Biochemist: The target is the small subunit of bacterial acetolactate synthase isozyme 3: MVKVVDISEAAHIERELMLIKLRATGKDREEIKRTADIFRARIIDVTDTSYVIELTGNQSKLDAFIGAIDAGLILETVRSGVCGIGRGDRVLKL

The starting binder is a nanobody, numbered sequentially along its chain: QVQLAESGGGLVQPGGSLRLSCSASGGYSDFKYRGWYRQAPGKQRELVASILDIGYIITNYADSVKGRFTISRDNVEKRVYLEMNNLKPEDTAVYYCNALYEDDIYWGQGTQVTVSS

Computed backbone of the complex, before any changes:
């Protein structure tokens, strides 16, 4: 039996994965690269005109990255939803 | 431990001006990303302005504040500012600053701005 714990009531770590496809032409290509580096994101796909960027973090970090990008460059965004785990050495017991 | 604190809020008449300031402490490096957000009662927190240093400065603004608000920073003092001009009643909100440090966004506790006759 797998136990489920409501992490909203205790100290915990949350992460969410985002994949975001950006138009990346001309000067925008270098600007997007530098922005991704600051947010510790990864460029995981490259075409002549686009990047796909992978970013993991809490919702505030993902939202801040989106806010730092010119909205006109955003082609697609996919987010996994939040994944969480309790802090410290407490573990789920069977 | 990174800590942020906003100041400069208050009551102002429509058409007036305010300058918000946000101090940061903790951490040993620049904050390359700083943002100003606001939340009006019953609404979601929304981006107002952001400033990003990628080797030169990039700024972004919400459409509702373009031409009226200006974000700027002082790297030596680790401060970010929001200069708000031609204020309108719809600008009434609690204003929050944030900063990216390592893998996390840190938030201040907010400062109230009220625009009313």

Where do they meet?

Structural biologist: Mainly on two helical stretches of the target, E30 to F39 and S60 to A68, plus loop residues such as R40. All three CDRs and some framework residues take part. Every structure and outcome here is computed, with predicted interface scores standing in for measured affinities.

Biochemist: What does the first step, Y33F/L100W, do to the nanobody?

Structural biologist: Its predicted effect is strongly negative. In the starting binder, Y33 in CDR1 rests on target F39, A64 and A68, and L100 in CDR3 on target I38, F39 and K61. The variant has no reliable pose, so crowding by tryptophan is only a guess.

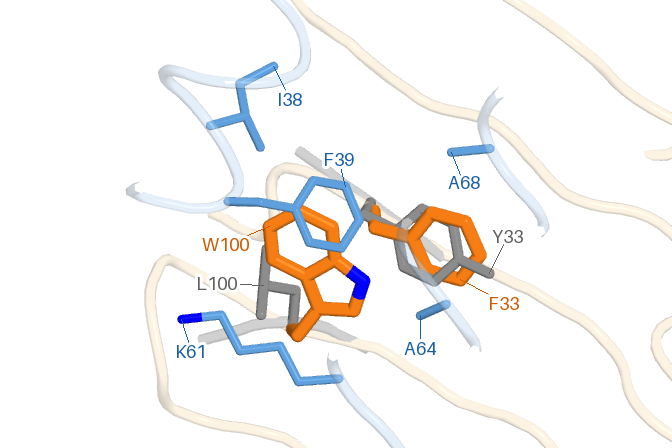
Y33F/L100W overlaid on the earlier pose near target I38, F39 and A64, with old side chains gray, new ones orange and target residues blue. Throughout, dashed lines are the polar contacts of just the one model drawn; the text counts only contacts that most of the models share.

Biochemist: And I54V/L100A?

Structural biologist: It is inferior by the score. Binder position 54, in CDR2, keeps its backbone hydrogen bond to target R34 but loses E31 and I38, while A100 reaches only F39. The shorter side chains probably leave target I38 less covered.

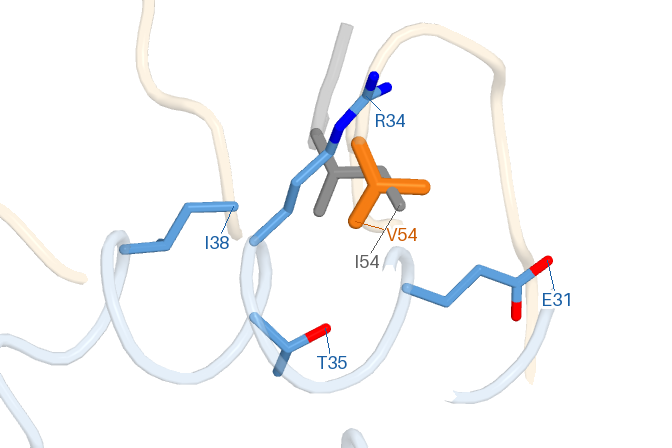
I54V beside target E31, R34 and I38.

Biochemist: How about S29D/Y56R/Y101V?

Structural biologist: The score is essentially unchanged. In CDR2, arginine replaces tyrosine's hydrogen bond and packing against target E31 with a salt bridge, and binder I58 loses that glutamate. Binder positions 29 and 101 make no lasting contact either way. The starting sequence remains the working design.

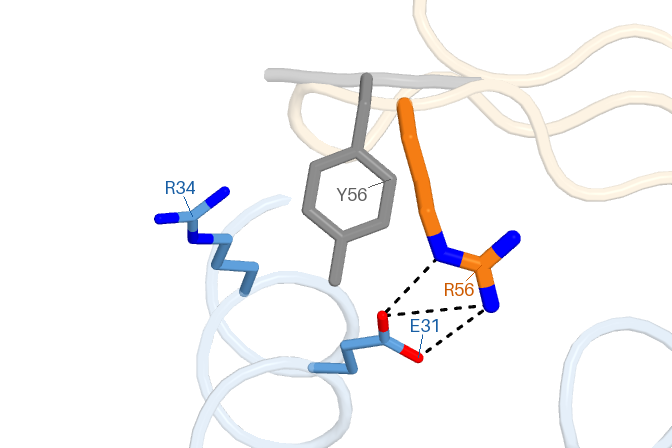
Y56R with target E31 and R34.

Biochemist: What about F31L/I54V/Y56R?

Structural biologist: The predicted effect is negative. Binder R56 pairs with target E31 but approaches the positive K27, and V54 again loses E31 and I38. Either could cost something. Binder position 31, in CDR1, has no steady contact.

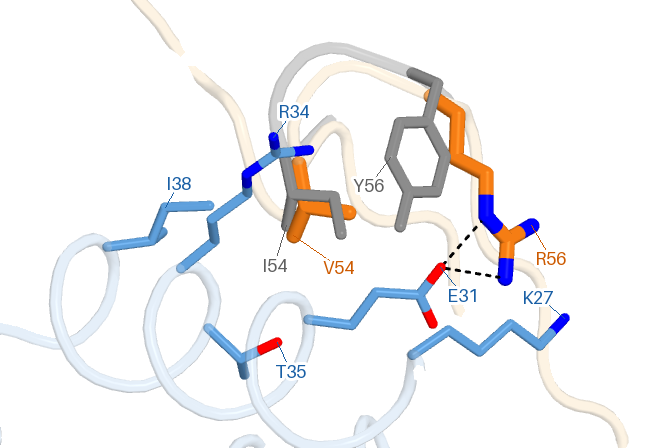
I54V and Y56R among target K27, E31, R34 and I38.

Biochemist: Next, I54N/D103N/I105A?

Structural biologist: By the score, it is inferior. Binder N54 hydrogen-bonds to target T35 but loses E31 and I38. In CDR3, neutral N103 trades salt bridges with target R40 and K61 for hydrogen bonds, and A105 loses A64. Several new polar contacts apparently fail to compensate.

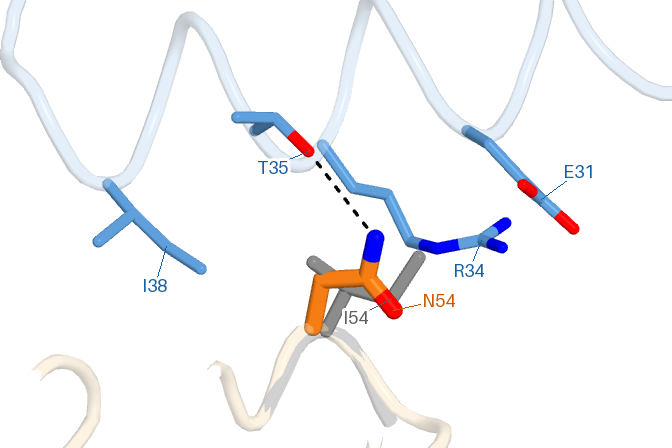
I54N near target R34, T35 and I38.

Biochemist: And Y56W/I58W/I105E?

Structural biologist: It is far inferior by the score, with no dependable pose. Two bulky rings replace the CDR2 residues lying against target E31, and a charge replaces the isoleucine lying on target S60, K61 and A64. Either change could disturb the fit.

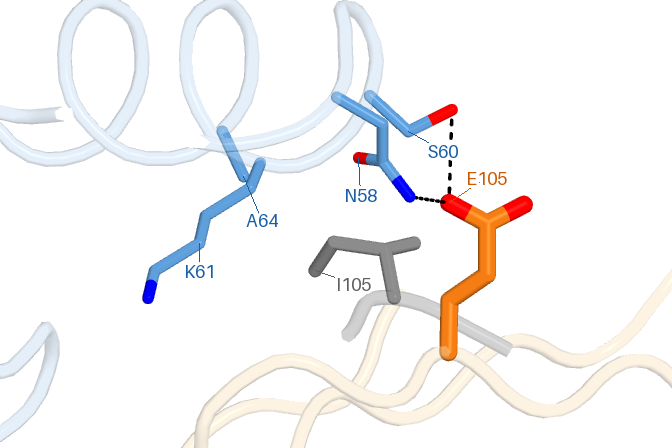
I105E with target S60, K61 and A64.

Biochemist: What comes of S50G/Y56Q?

Structural biologist: A negative predicted effect. Binder Q56 still hydrogen-bonds to target E31 but lacks the ring's packing, and glycine gives up serine's faint contact with target G67 and A68. The hydrogen bond alone may not be enough.

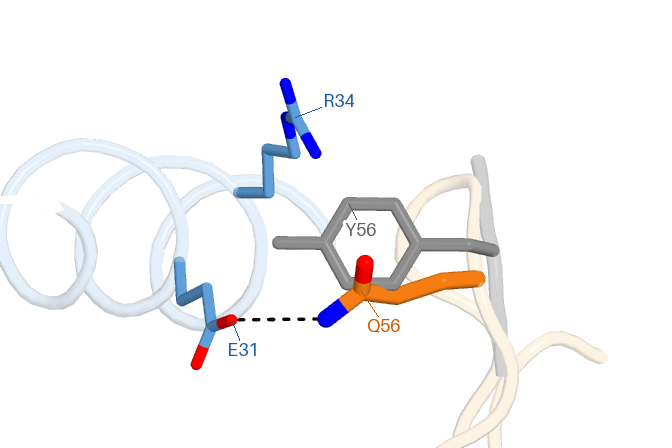
Y56Q beside target E31 and R34.

Biochemist: And Y56T/L100V?

Structural biologist: Here the predicted effect is strongly negative. Binder T56 no longer engages the target, and V100 keeps only F39, presumably because both are too short. As with alanine at 100, binder D103 loses its salt bridge to target K61, and binder I105 leaves A64.

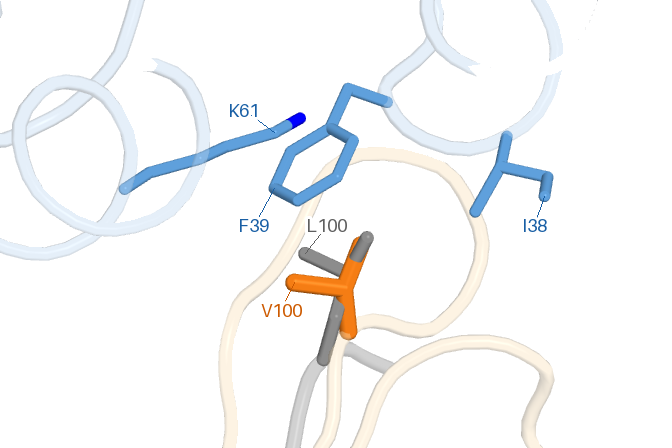
L100V with target I38, F39 and K61.

Biochemist: How does D53E/Y56W/L100K fare?

Structural biologist: It is much inferior by the score, and its placement is uncertain. Binder D53 only grazed target I38, and Y56 held E31. Lysine at 100 would bring a positive charge to nonpolar I38 and F39, near K61, a plausible but unisolated mismatch.

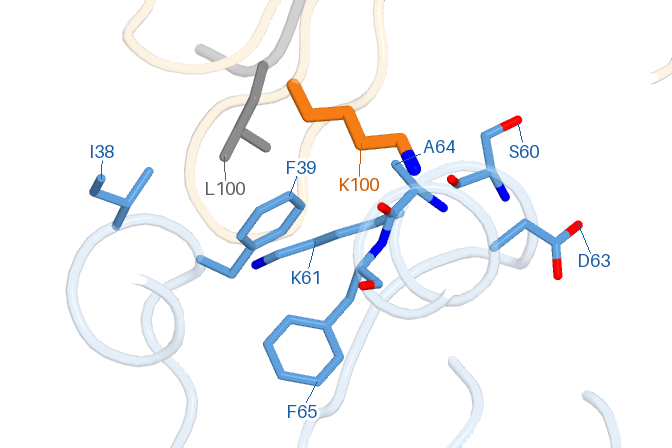
L100K superimposed on the earlier pose, near target I38, F39 and K61.

Biochemist: What about I54L/Y56L/I58S?

Structural biologist: The predicted effect is negative. Binder L54 retains target E31 and R34 but misses I38, suggesting that shape matters as well as size. Binder positions 56 and 58 both let go of E31, and framework N60 loses its hydrogen bond to the target's A68 backbone.

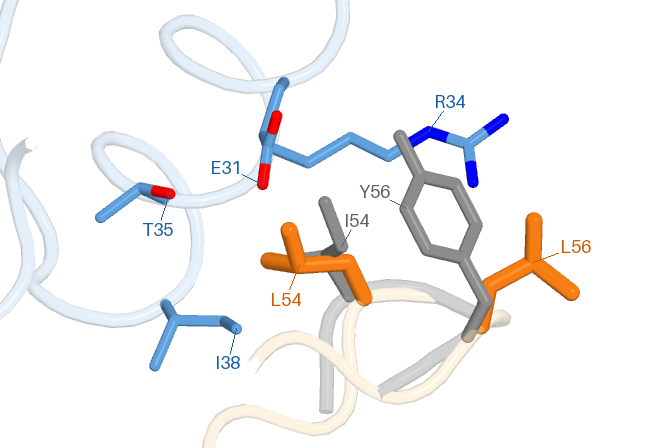
I54L and Y56L near target E31, R34 and I38.

Biochemist: And Y33F/I54R?

Structural biologist: That pair is far inferior by the score. Binder R54 gains a salt bridge with target E31 and hydrogen bonds to T35 and A68, yet loses I38. Binder F33 loses A68, and binder L47, L52 and I58 each shed a contact. The lost packing seems to outweigh the new bonds.

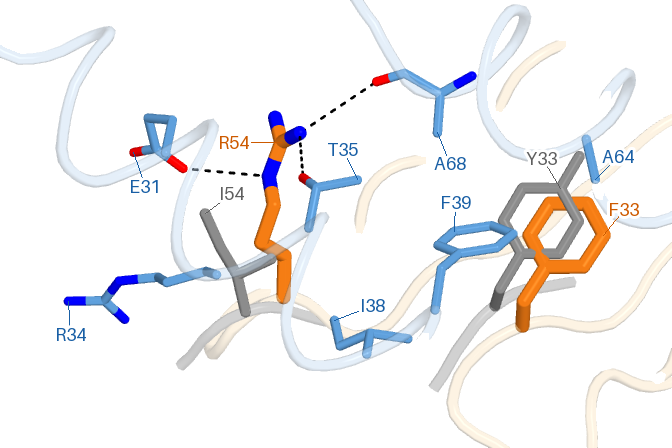
Y33F and I54R with target E31, T35, I38, F39 and A68.

Biochemist: What happens with G55S/D103G?

Structural biologist: The predicted effect is large and negative. Binder position 55 only brushes target R34, before and after. Glycine at 103 offers a backbone hydrogen bond in place of salt bridges to target R40 and K61. Losing the charge is the likelier cause, though serine might also strain CDR2.

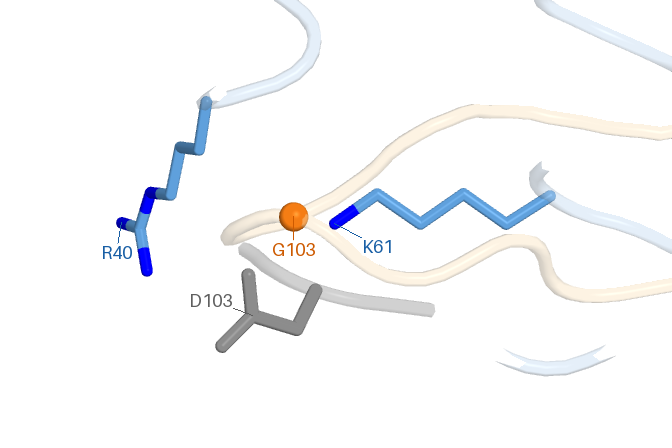
D103G beside target R40 and K61.

Biochemist: And R34V/Y56R/D104E?

Structural biologist: It is superior by the score and becomes the working design. Binder R56 now forms salt bridges with both target E30 and E31 and packs against E31, despite nearing target R34. Binder D103 gains packing on target R40. The binder's own V34 and E104 make no steady contact. The double bridge may help, but earlier steps containing Y56R brought no gain, so the credit belongs to the combination.

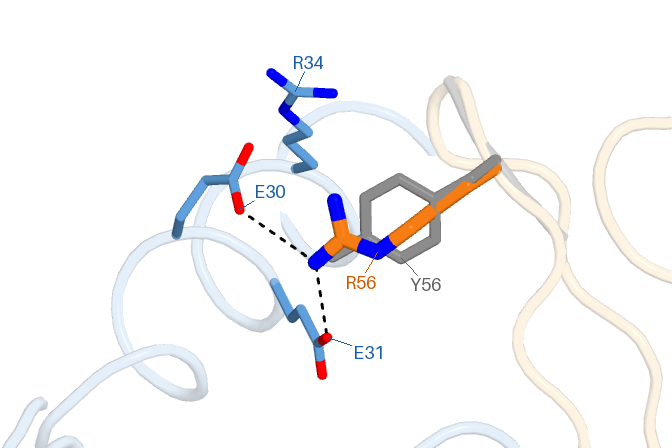
Y56R with target E30, E31 and R34.

Biochemist: What does F31I/I58L do on that background?

Structural biologist: Its predicted effect is positive, and both mutations join the working design. Binder L58 lies against target E31 as isoleucine did, and binder position 31 still has no stable contact. The contacts don't explain this gain.

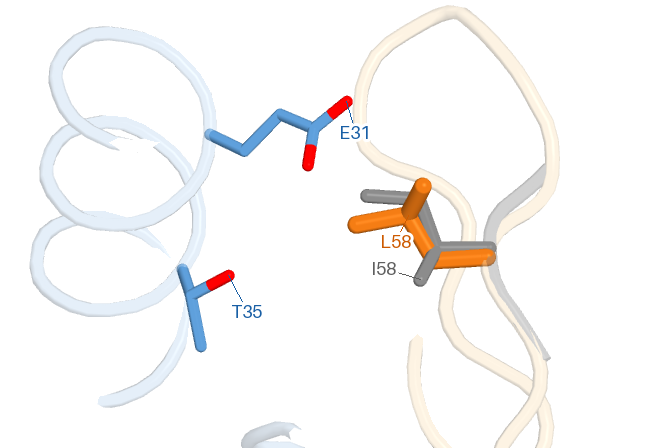
I58L near target E31 and T35.

Biochemist: How about L52P/G55L/I105Y?

Structural biologist: It is far inferior by the score, and no trustworthy pose emerges. Binder L52 covered target T35 and I38. Proline there and leucine replacing glycine might distort CDR2, while tyrosine might be too large against target S60, K61 and A64.

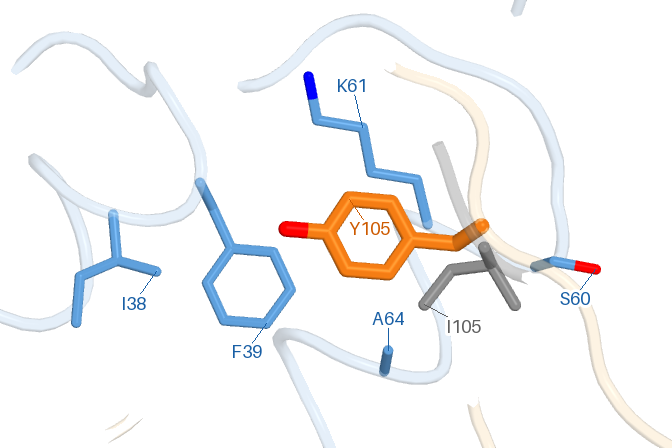
I105Y with target S60, K61 and A64.

Biochemist: And S50K/L52I/I105P?

Structural biologist: The predicted effect is sharply negative, with the pose unresolved. In the working design, binder S50 hydrogen-bonds to the target's G67 backbone, where lysine may not fit. Isoleucine reshapes the side chain facing target T35 and I38, and proline could bend CDR3.

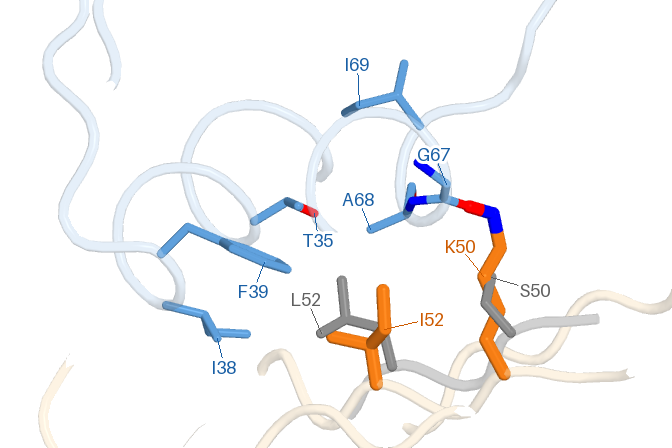
S50K and L52I near target T35, I38, G67 and A68.

Biochemist: What about R56Y/L58M?

Structural biologist: The predicted effect is neutral, so the working design stays. Binder Y56 recovers its hydrogen bond to target E31, and both it and M58 pack there. The salt bridges go, along with the nearby like charge, so arginine appears not to be essential.

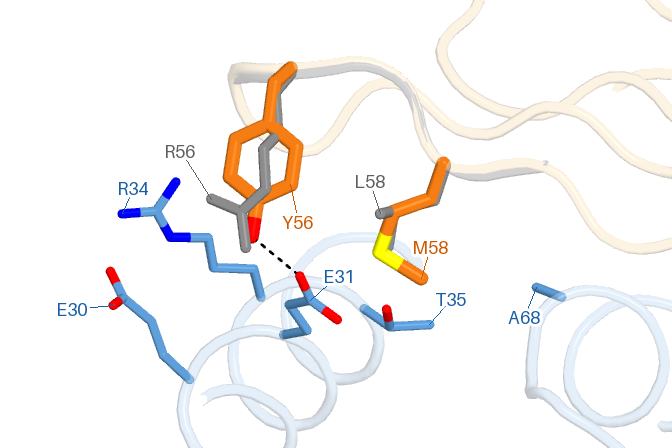
R56Y and L58M with target E30, E31 and R34.

Biochemist: And I54V/I105L?

Structural biologist: By the score, it is far inferior. Binder L105 touches the same target residues as isoleucine, but V54 loses I38, and binder R56 loses its bridge to E30 and packing on E31. That points toward CDR2, without excluding a poorer fit at 105.

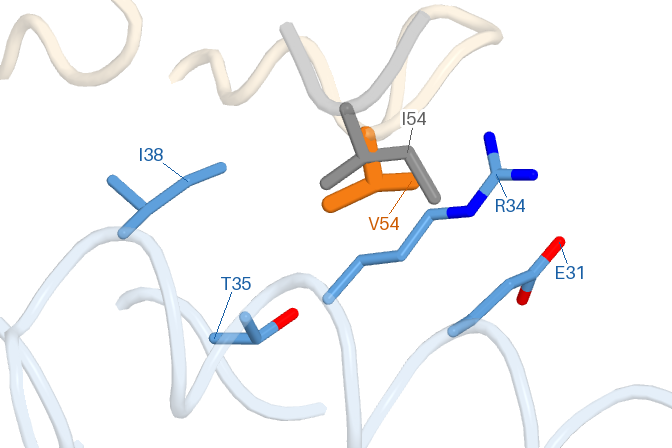
I54V among target E31, R34 and I38.

Biochemist: What comes of Y33P/S50K/L100F?

Structural biologist: A strongly negative predicted effect, and no credible pose. The mutations remove the tyrosine ring over target F39, A64 and A68, replace the serine bonded to G67, and enlarge the residue facing I38 and F39. Their shares can't be separated.

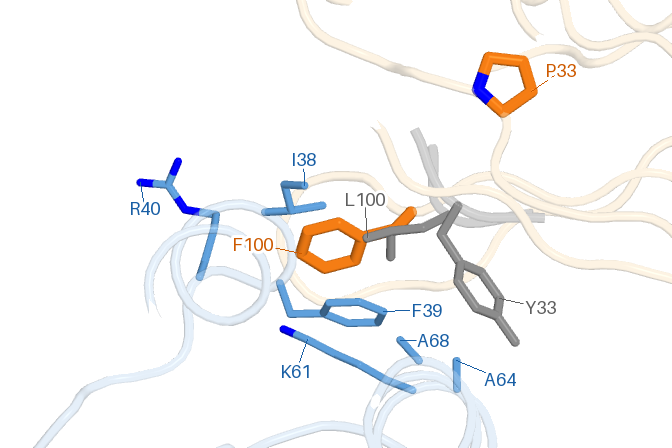
Y33P and L100F laid onto the earlier pose, near target I38, F39, A64 and A68.

Biochemist: Which design is best overall?

Structural biologist: The one carrying F31I/R34V/Y56R/I58L/D104E, far superior to the start by the score and with a confidently predicted interface: QVQLAESGGGLVQPGGSLRLSCSASGGYSDIKYVGWYRQAPGKQRELVASILDIGRILTNYADSVKGRFTISRDNVEKRVYLEMNNLKPEDTAVYYCNALYEDEIYWGQGTQVTVSS

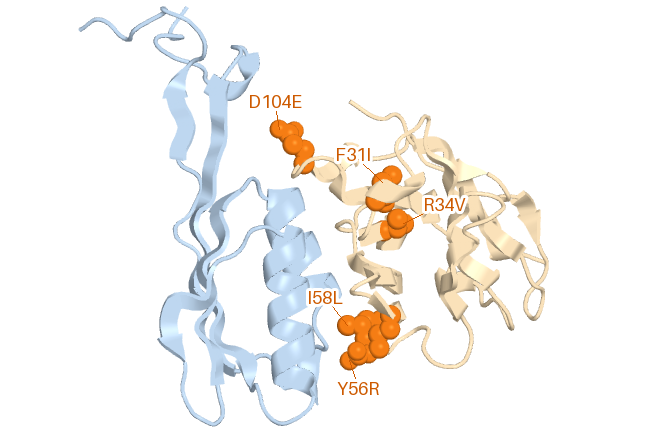
The final complex, with the target pale blue, the binder pale orange and side chains that differ from the start as orange spheres.

Biochemist: So what does this target want from a binder?

Structural biologist: The predictions favor snug nonpolar cover over target I38, F39 and A64, supplied by binder K32, Y33, L52, I54, L100 and I105. Every variant replacing I54, L100 or I105 is inferior, though always with other mutations present.

Around that patch, they favor an acid at binder 103, facing target R40 and K61. At target E31, they favor arginine or tyrosine at binder 56, each able to bond and pack, beside a medium-sized nonpolar residue at 58. Binder S50 and N60 hydrogen-bond to the target backbone at G67 and A68, while framework L47 and W107 rest on target G67 and S60.

They argue against shortening the central side chains, introducing bulky rings, charges or prolines among them, and trading coverage of target I38 for extra polar bonds.